# Mutating a minibinder against FliT

The target is the flagellar protein FliT from Paenibacillus.

Target sequence: MDDNIEYLISKLEDAASQMIGRLQMVSYEELVSYVDERQDIINQLEMKLNVNPPDDRQRARISAIIDSDSAVRRKIELFKNEAADWLQQKERKKVQRNAYESVYQQPDSILLDQKK

Starting binder: MKKAKKIKEEFEKFIVESFELLTKAINLLKESGDEELISAVEKLIKIFKLFSKVNKFEFILGLFIIPEEKEEENEKK

Predicted starting complex, target first:
């Protein structure tokens, strides 16, 4: 009863609530900080729960915290998709540049006035 | 039950897609040496690690929130 399990769950609940409330505007670095800071709390909670298994209410609270991670995972996928879009655009610009350089890699007189 | 299976499938899909993106970025880097591509590779690796840490949380604590037949099976012996 007097262990830190309630405290640790409350810390995870508070952190999750704050992150979810601002998730739309969060930067990659802020999300990394959230995940890293949470990891220590999770490790401590794991150690406590191995000794004192959770009751039904604690299970429900932990389950809700885990469920909130679905939105966090979706945000991480958005970062991945942004990188994917950037790489796709970079690939397209490379193709355009190569076509342009193919025309302009010849001597200047050829580029200015190609008789053939 | 099905939640754990969904999380594993989601993780596996993310890994495959991230590997494909890294391969594309590395191939582009080999052709150009663009410093922005180096930064993109580093960021993709960090994004993959971040996703893995989030899924590790589910695996660690998910074991404690599944109150299923494990206890009922023990009663049956």
């Amino acid at each position: 009863m007097d262990d830190n399990i309630e405290y640790l769950i409350s810390k995870l609940e508070d952190a999750a609530s704050q992150m979810i409330g601002r998730l739309q505007m969060v930067s990659y670095e802020e999300l990394v900080s959230y995940v890293d800071e949470r990891q220590d709390i999770i490790n401590q909670l794991e150690m406590k729960l191995n000794v004192n298994p959770p009751d039904d209410r604690q299970r429900a609270r932990i389950s809700a915290i885990i469920d909130s991670d679905s939105a966090v995972r979706r945000k991480i996928e958005l970062f991945k998709n942004e990188a994917a879009d950037w790489l796709q655009q970079k690939e397209r610009k490379k193709v355009q540049r190569n076509a342009y350089e193919s025309v302009y890699q010849q001597p200047d007189s050829i580029l200015l006035d190609q008789k053939k | 039950m099905k939640k754990a299976k969904k999380i594993k499938e989601e993780f596996e899909k993310f890994i495959v897609e991230s590997f494909e993106l890294l391969t594309k970025a590395i191939n582009l880097l080999k052709e150009s040496g663009d410093e922005e591509l180096i930064s993109a590779v580093e960021k993709l690796i960090k994004i993959f690690k971040l996703f893995s840490k989030v899924n590790k949380f589910e695996f660690i604590l998910g074991l404690f929130i599944i109150p299923e037949e494990k206890e009922e099976e023990n009663e049956k012996k």

All structures and outcomes here come from computational predictions of the binding interface, not from measurements.

## M1S/L44F/E58Q

Compared with the starting binder, which is the first parent, M1S/L44F/E58Q is expected to hurt. Binder position 1 has no steady contact either way. Phe44 reaches beyond target Ala83 to Ala84 and Leu87, but binder Leu21 loses Leu87, so the ring may be displacing a neighbour. Gln58 stays against target Ile66 without glutamate's charge, while binder Ile65 loses that residue. Either interface mutation could be responsible.

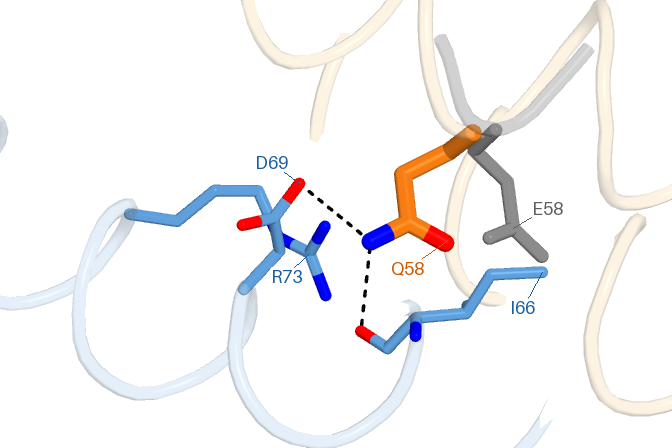
E58Q near target Ile66, Asp69 and Arg73, with the old side chain gray, the new one orange and target residues blue. Here and below, any dashes link polar atoms that lie close in one sampled model; the discussion ignores those that don't recur across predictions.

## E31K/F64T

E31K/F64T is also predicted to hurt. Binder Glu31 forms a salt bridge with target Lys94, which the like-charged Lys31 only grazes. Binder Phe64 lies across target Glu46, Leu49, Asn50 and Pro54, whereas the smaller threonine reaches only Glu46 and Leu49. Both losses are plausible costs, and the parent stays.

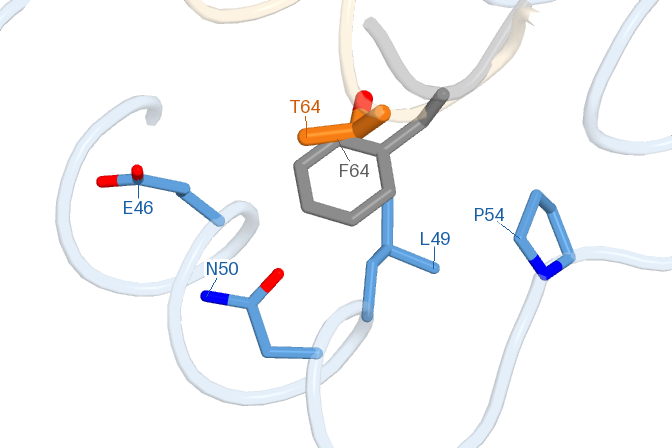
F64T beside target Glu46, Leu49, Asn50 and Pro54.

## K43Y/I47L/F64H

K43Y/I47L/F64H is expected to help, and becomes the parent. Binder Lys43 has no steady partner, but tyrosine rests against target Tyr28 and Ala83. Leu47 keeps isoleucine's contacts with target Tyr28, Phe79 and Lys80 and adds Ile76. His64 gives up target Pro54 and hydrogen-bonds to Asn50.

Meanwhile, binder Leu44 loses target Ala83, and binder Lys46 loses its backbone hydrogen bond to target Tyr28. Fuller coverage of this largely hydrophobic patch may outweigh those losses, though no single mutation can take the credit.

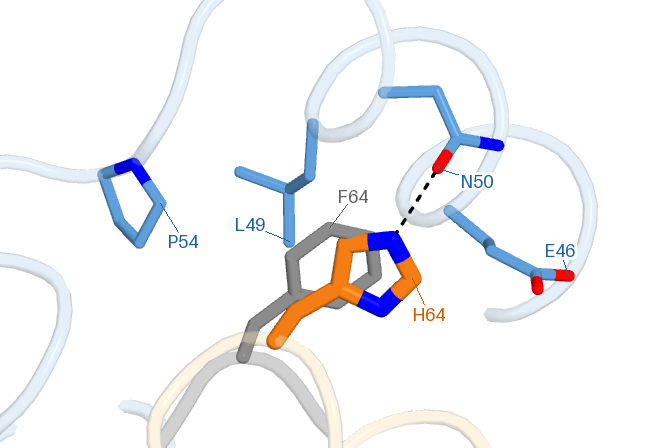
F64H beside target Glu46, Leu49, Asn50 and Pro54.

## K24D/E58L

Against the new parent, K24D/E58L is expected to hurt. Binder Lys24 pairs with target Glu91, while the short, acidic Asp24 finds no lasting partner. Leu58 touches target Ile66 and Asp69, removing Glu58's charge repulsion with Asp69 but also its salt bridge to Arg73. The lost ion pairs probably cost more than that relief is worth.

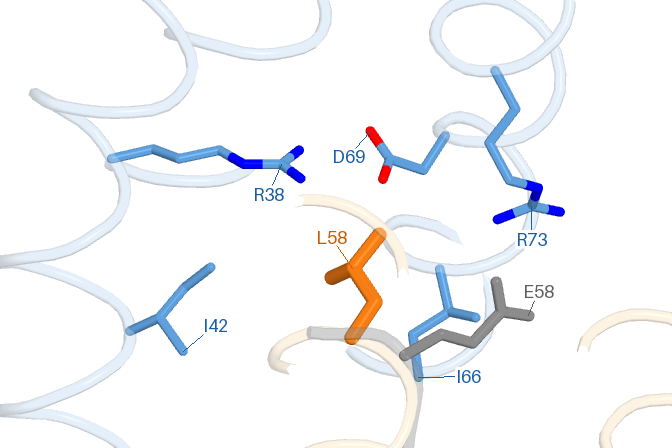
E58L with target Ile66, Asp69 and Arg73 among its neighbours.

## K13M/E31A

The prediction for K13M/E31A is that it hurts badly. Binder position 13 has no steady target contact before or after. Ala31 cannot keep the salt bridge to target Lys94, and binder Ile65 slips off target Ile66. These modest changes don't fully explain so large a drop.

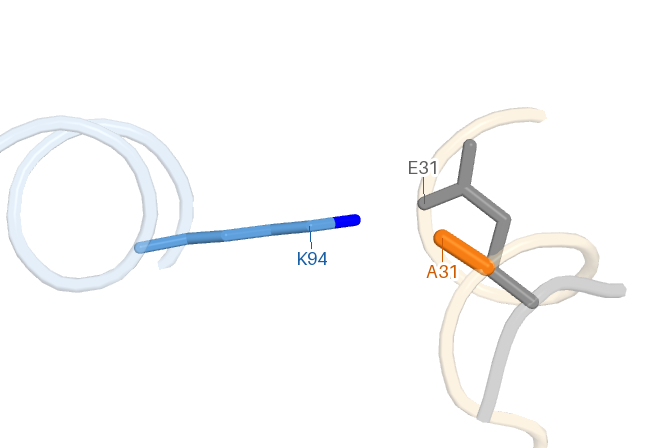
E31A next to target Lys94.

## I7V/L47Y

I7V/L47Y is expected to hurt severely. The binder can no longer be placed reliably on the target, so the new contacts are unknown. In the parent, Ile7 touches target Arg73, and Leu47 sits among target Tyr28, Ile76, Phe79 and Lys80. Tyrosine may be too bulky for that space, although shortening Ile7 could contribute.

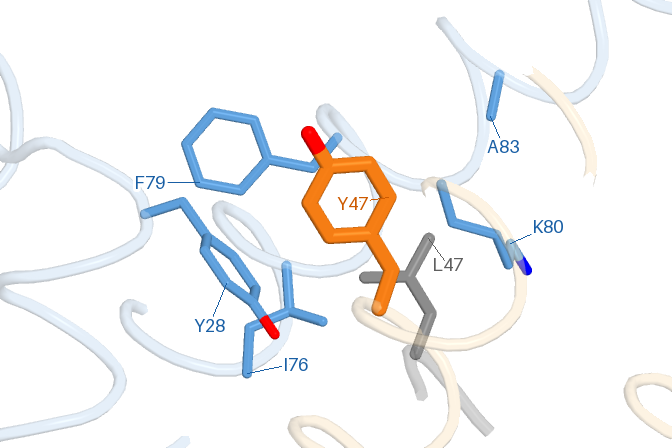
L47Y with target Tyr28, Ile76, Phe79, Lys80 and Ala83.

## Y43F/V54H

Together, Y43F/V54H are predicted to hurt a great deal. Binder Phe43 keeps target Ala83 but trades Tyr28 for Phe79. Binder Val54 fits against target Val35 and Asp69; histidine leaves Val35, hydrogen-bonds to Arg38 and Asp69, and reaches Val72, Arg73 and Ile76.

Farther along the binder, Glu58, His64 and Ile65 each lose a contact. The larger residue at 54 may be shifting the second helix, a cost that new hydrogen bonds need not repay.

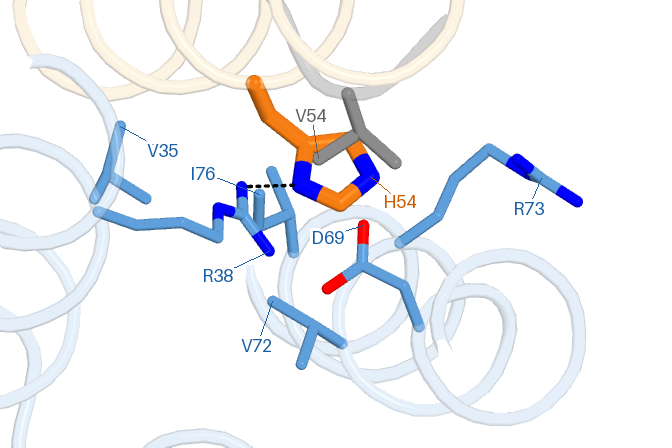
V54H among target Val35, Arg38, Asp69, Val72, Arg73 and Ile76.

## Y43R/F51W

Y43R/F51W is likewise expected to hurt substantially. Binder Arg43 holds target Tyr28 but lets go of Ala83. Trp51 meets the same target residues as Phe51, Arg73 and Ile76, so its bulk brings no new partner. Binder Phe14 loses target Glu77 and binder Leu50 loses target Tyr28, which suggests that the surrounding fit is disturbed.

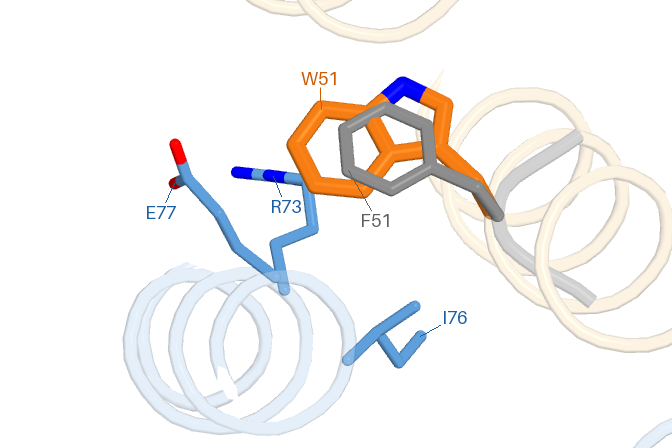
F51W beside target Arg73, Ile76 and Glu77.

## K13Y/D34E/L47M

The mutant K13Y/D34E/L47M is predicted to hurt markedly. Binder position 13 still has no steady partner, and Glu34 preserves the loop's salt bridge to target Lys90. Met47 retains target Tyr28 and Phe79 but loses Ile76 and Lys80. That makes it the likeliest culprit, since branched leucine may fill this space better than a flexible, unbranched chain.

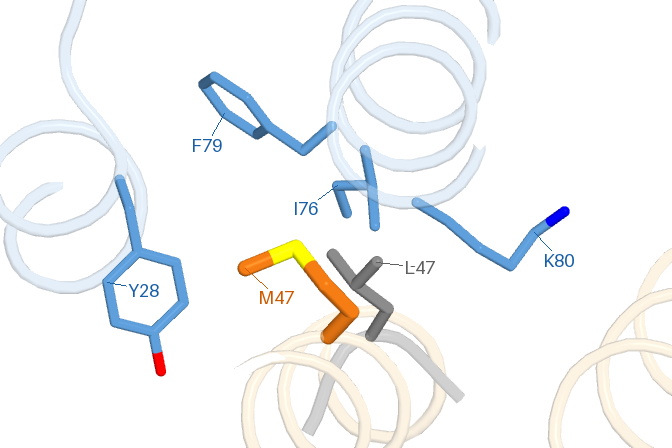
L47M among target Tyr28, Ile76, Phe79 and Lys80.

## E31S/L47E/F57L

E31S/L47E/F57L is expected to hurt heavily, and yields no trustworthy bound arrangement. The parent's contacts suggest why. Binder Glu47 would put a charge beside target Ile76 and Phe79, where shedding water is costly. Ser31 lacks the charge that pairs with target Lys94, and Leu57 removes the ring lying against target Arg38 and Ile42. Their effects can't be separated.

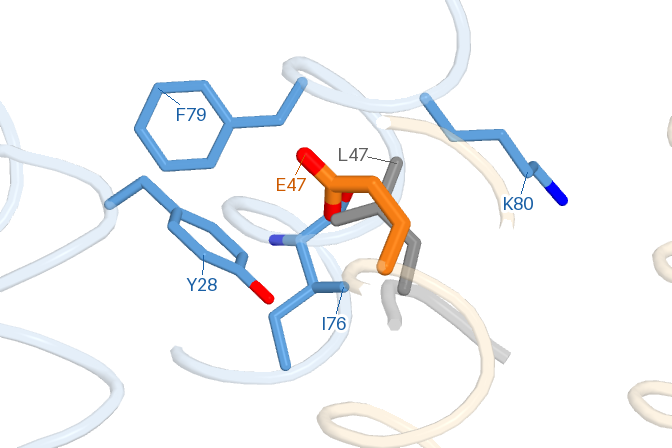
L47E with target Tyr28, Ile76, Phe79 and Lys80.

## E10D/A25S/K46S

Combining E10D/A25S/K46S is predicted to hurt considerably. Binder Asp10 keeps glutamate's charge yet loses the salt bridge to target Arg73, presumably for lack of reach. Ala25 sits against target Leu87, which the more polar serine hardly meets. Ser46 still contacts target Tyr28. Binder Glu17 also ends up close to target Glu77, potentially adding repulsion.

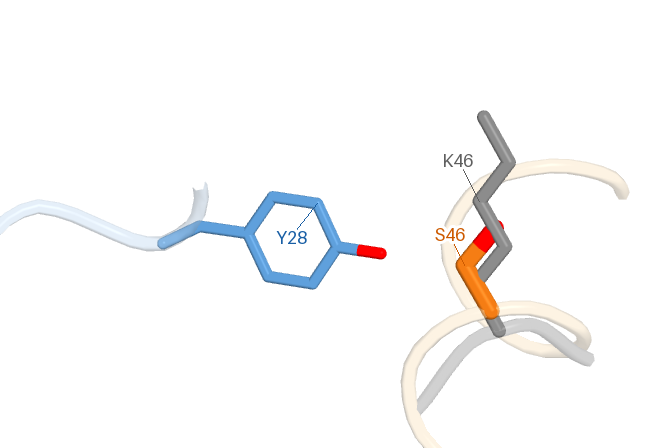
K46S next to target Tyr28.

## E17L/F57I

E17L/F57I is expected to hurt a lot. Binder Glu17 forms a salt bridge with target Lys80, whereas leucine only brushes it. Ile57 keeps phenylalanine's partners, target Arg38 and Ile42, though it offers less surface. The missing charge pair is the clearest change, but the smaller side chain at 57 may matter too.

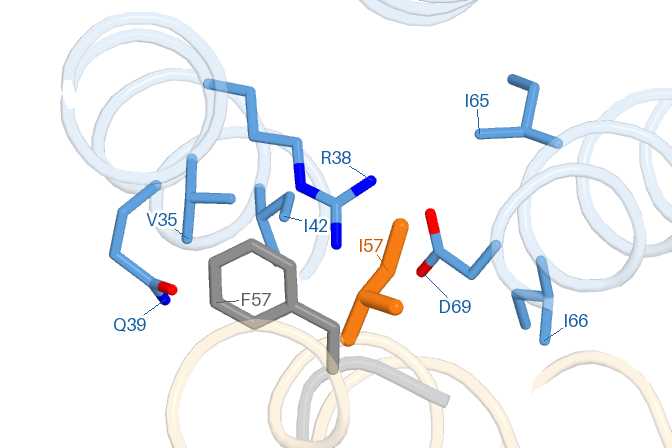
F57I with target Arg38, Ile42 and surrounding residues.

## E36Q/Y43M

For E36Q/Y43M, the expectation is that it hurts. Binder Gln36 remains against target Trp86, but its link to Lys90 is now a hydrogen bond instead of a salt bridge. Met43 touches target Tyr28 without spanning to Ala83. As with phenylalanine and arginine here, part of tyrosine's footprint goes missing.

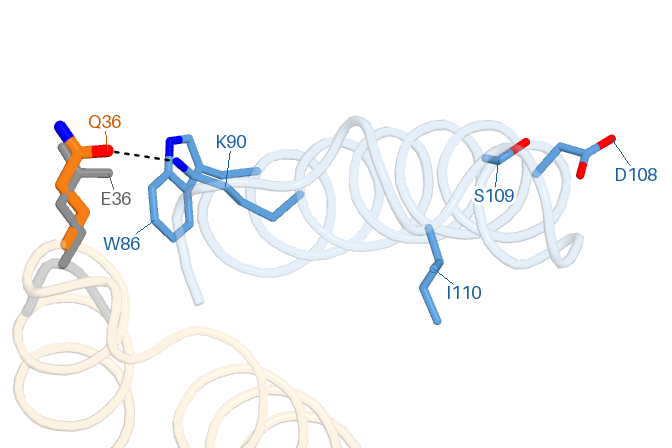
E36Q with target Trp86 and Lys90 among the residues drawn.

## A25Q/L61F

A25Q/L61F is predicted to hurt as well. Binder Gln25 loses alanine's contact with target Leu87. Phe61 keeps target Ile42 and Ile62 and adds Leu45, Glu46 and Leu49. On the binder's first helix, however, Lys3 and Glu10 lose their salt bridges and Phe14 leaves target Ile76. A local gain seems to come at the expense of the overall seating.

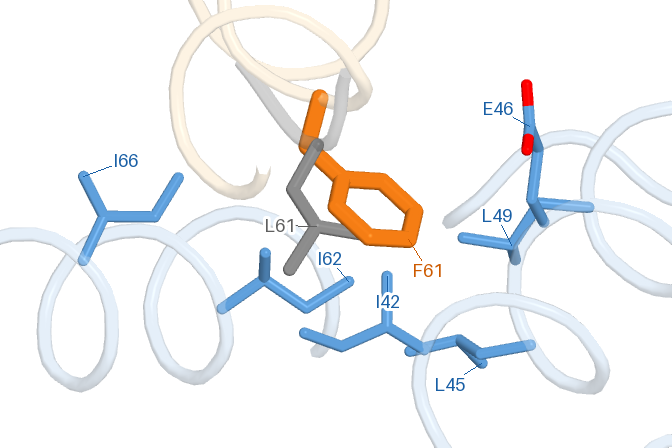
L61F among target Ile42, Leu45, Glu46, Leu49, Ile62 and Ile66.

## E17K/E75W

E17K/E75W is expected to hurt sharply. Binder Lys17 still touches target Lys80, but an attractive pair has become a pair of positive charges. Position 75, in the binder's tail, makes no steady contact as either residue. The charge reversal is the more likely cause, consistent with the mutant containing E17L.

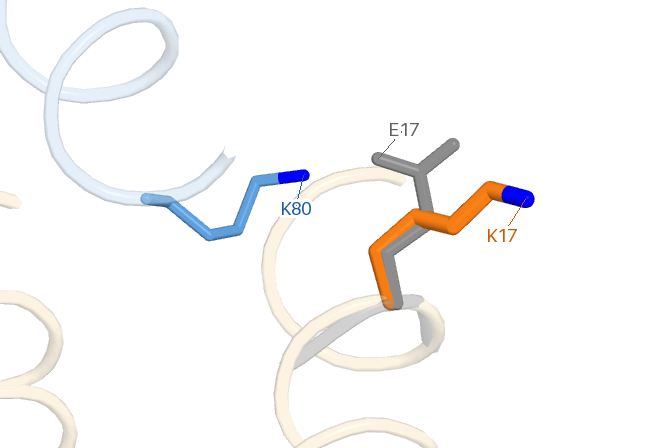
E17K next to target Lys80.

## S39D/H64F

S39D/H64F is expected to help, and both mutations carry forward into the new parent. Binder position 39 has no steady target partner either way. Restoring Phe64 gives up the hydrogen bond to target Asn50 but again covers Glu46, Leu49, Asn50 and Pro54. This patch may prefer a broad nonpolar ring, which would mean the earlier gain came from K43Y/I47L. An indirect effect of Asp39 remains possible.

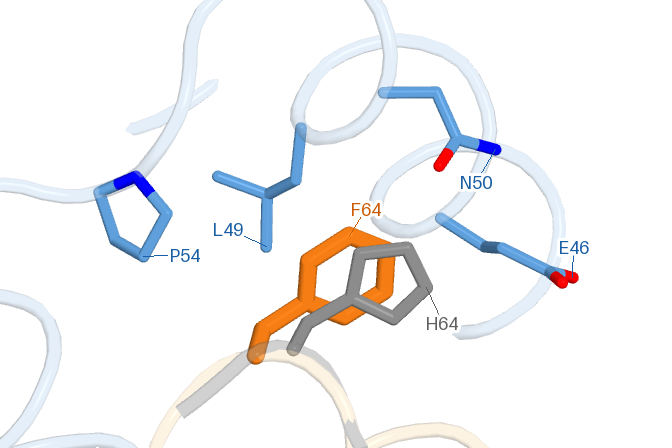
H64F beside target Glu46, Leu49, Asn50 and Pro54.

## F51Y/I60R

On that parent, F51Y/I60R is predicted to help, and is kept. Binder Tyr51 maintains the ring's contacts with target Arg73 and Ile76. Ile60 merely leans on target Glu46, whereas arginine forms a salt bridge with it and hydrogen-bonds to Asn43. Binder Phe57 also shifts from target Val35 and Gln39 toward Ile65 and Asp69. Matching an acidic surface with arginine is a natural explanation, although Tyr51 may share the credit.

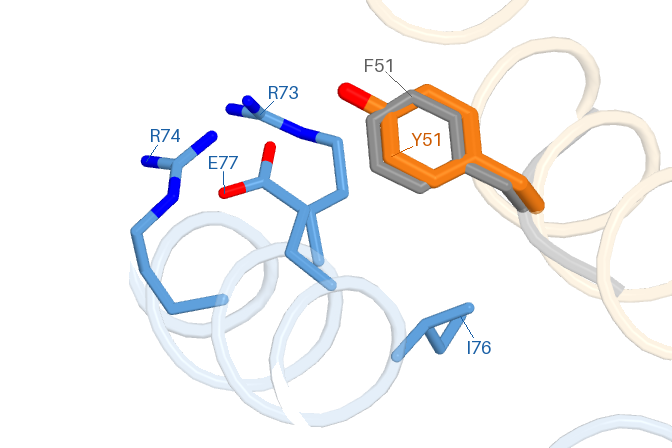
F51Y beside target Arg73, Arg74, Ile76 and Glu77.

## The resulting design: S39D/K43Y/I47L/F51Y/I60R

The best design carries S39D/K43Y/I47L/F51Y/I60R, with position 64 back at phenylalanine. Together these mutations are expected to help greatly relative to the start, and the interface is predicted with confidence.

Final binder: MKKAKKIKEEFEKFIVESFELLTKAINLLKESGDEELIDAVEYLIKLFKLYSKVNKFEFRLGLFIIPEEKEEENEKK

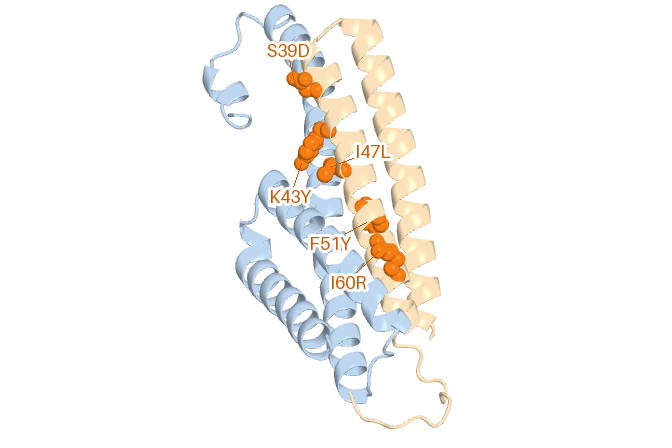
The final complex, with the target pale blue, the binder pale orange and side chains that differ from the start as orange spheres.

## What FliT wants from a binder

Every mutant combines several mutations, so preferences at single positions are inferences. The predictions favor a mostly hydrophobic face along the binder's second helix. Tyr43, Leu47 and Leu50 gather around target Tyr28, while phenylalanine or tyrosine at 51 meets target Arg73 and Ile76. A compact Val54, followed by Phe57, Leu61 and Phe64, continues that face toward target Ile42 and Leu49. From the first helix, Phe14 and Leu21 flank target Lys80, and a small Ala25 suits target Leu87.

Around this core, the predictions favor complementary charges with enough reach: binder Glu10 and Glu58 for target Arg73, Glu17 for target Lys80, Asp34 and Glu36 for target Lys90, and Arg60 for target Glu46. Binder Lys24 and Glu31 also look worth keeping, although their salt bridges are absent from the final model.

They disfavor neutralizing or reversing those charges, shortening Glu10, and placing tyrosine, methionine or glutamate at binder position 47. Extra bulk also looks risky, as with Phe44, Trp51, His54 and Phe61: each appears in a mutant that loses contacts elsewhere along the binder.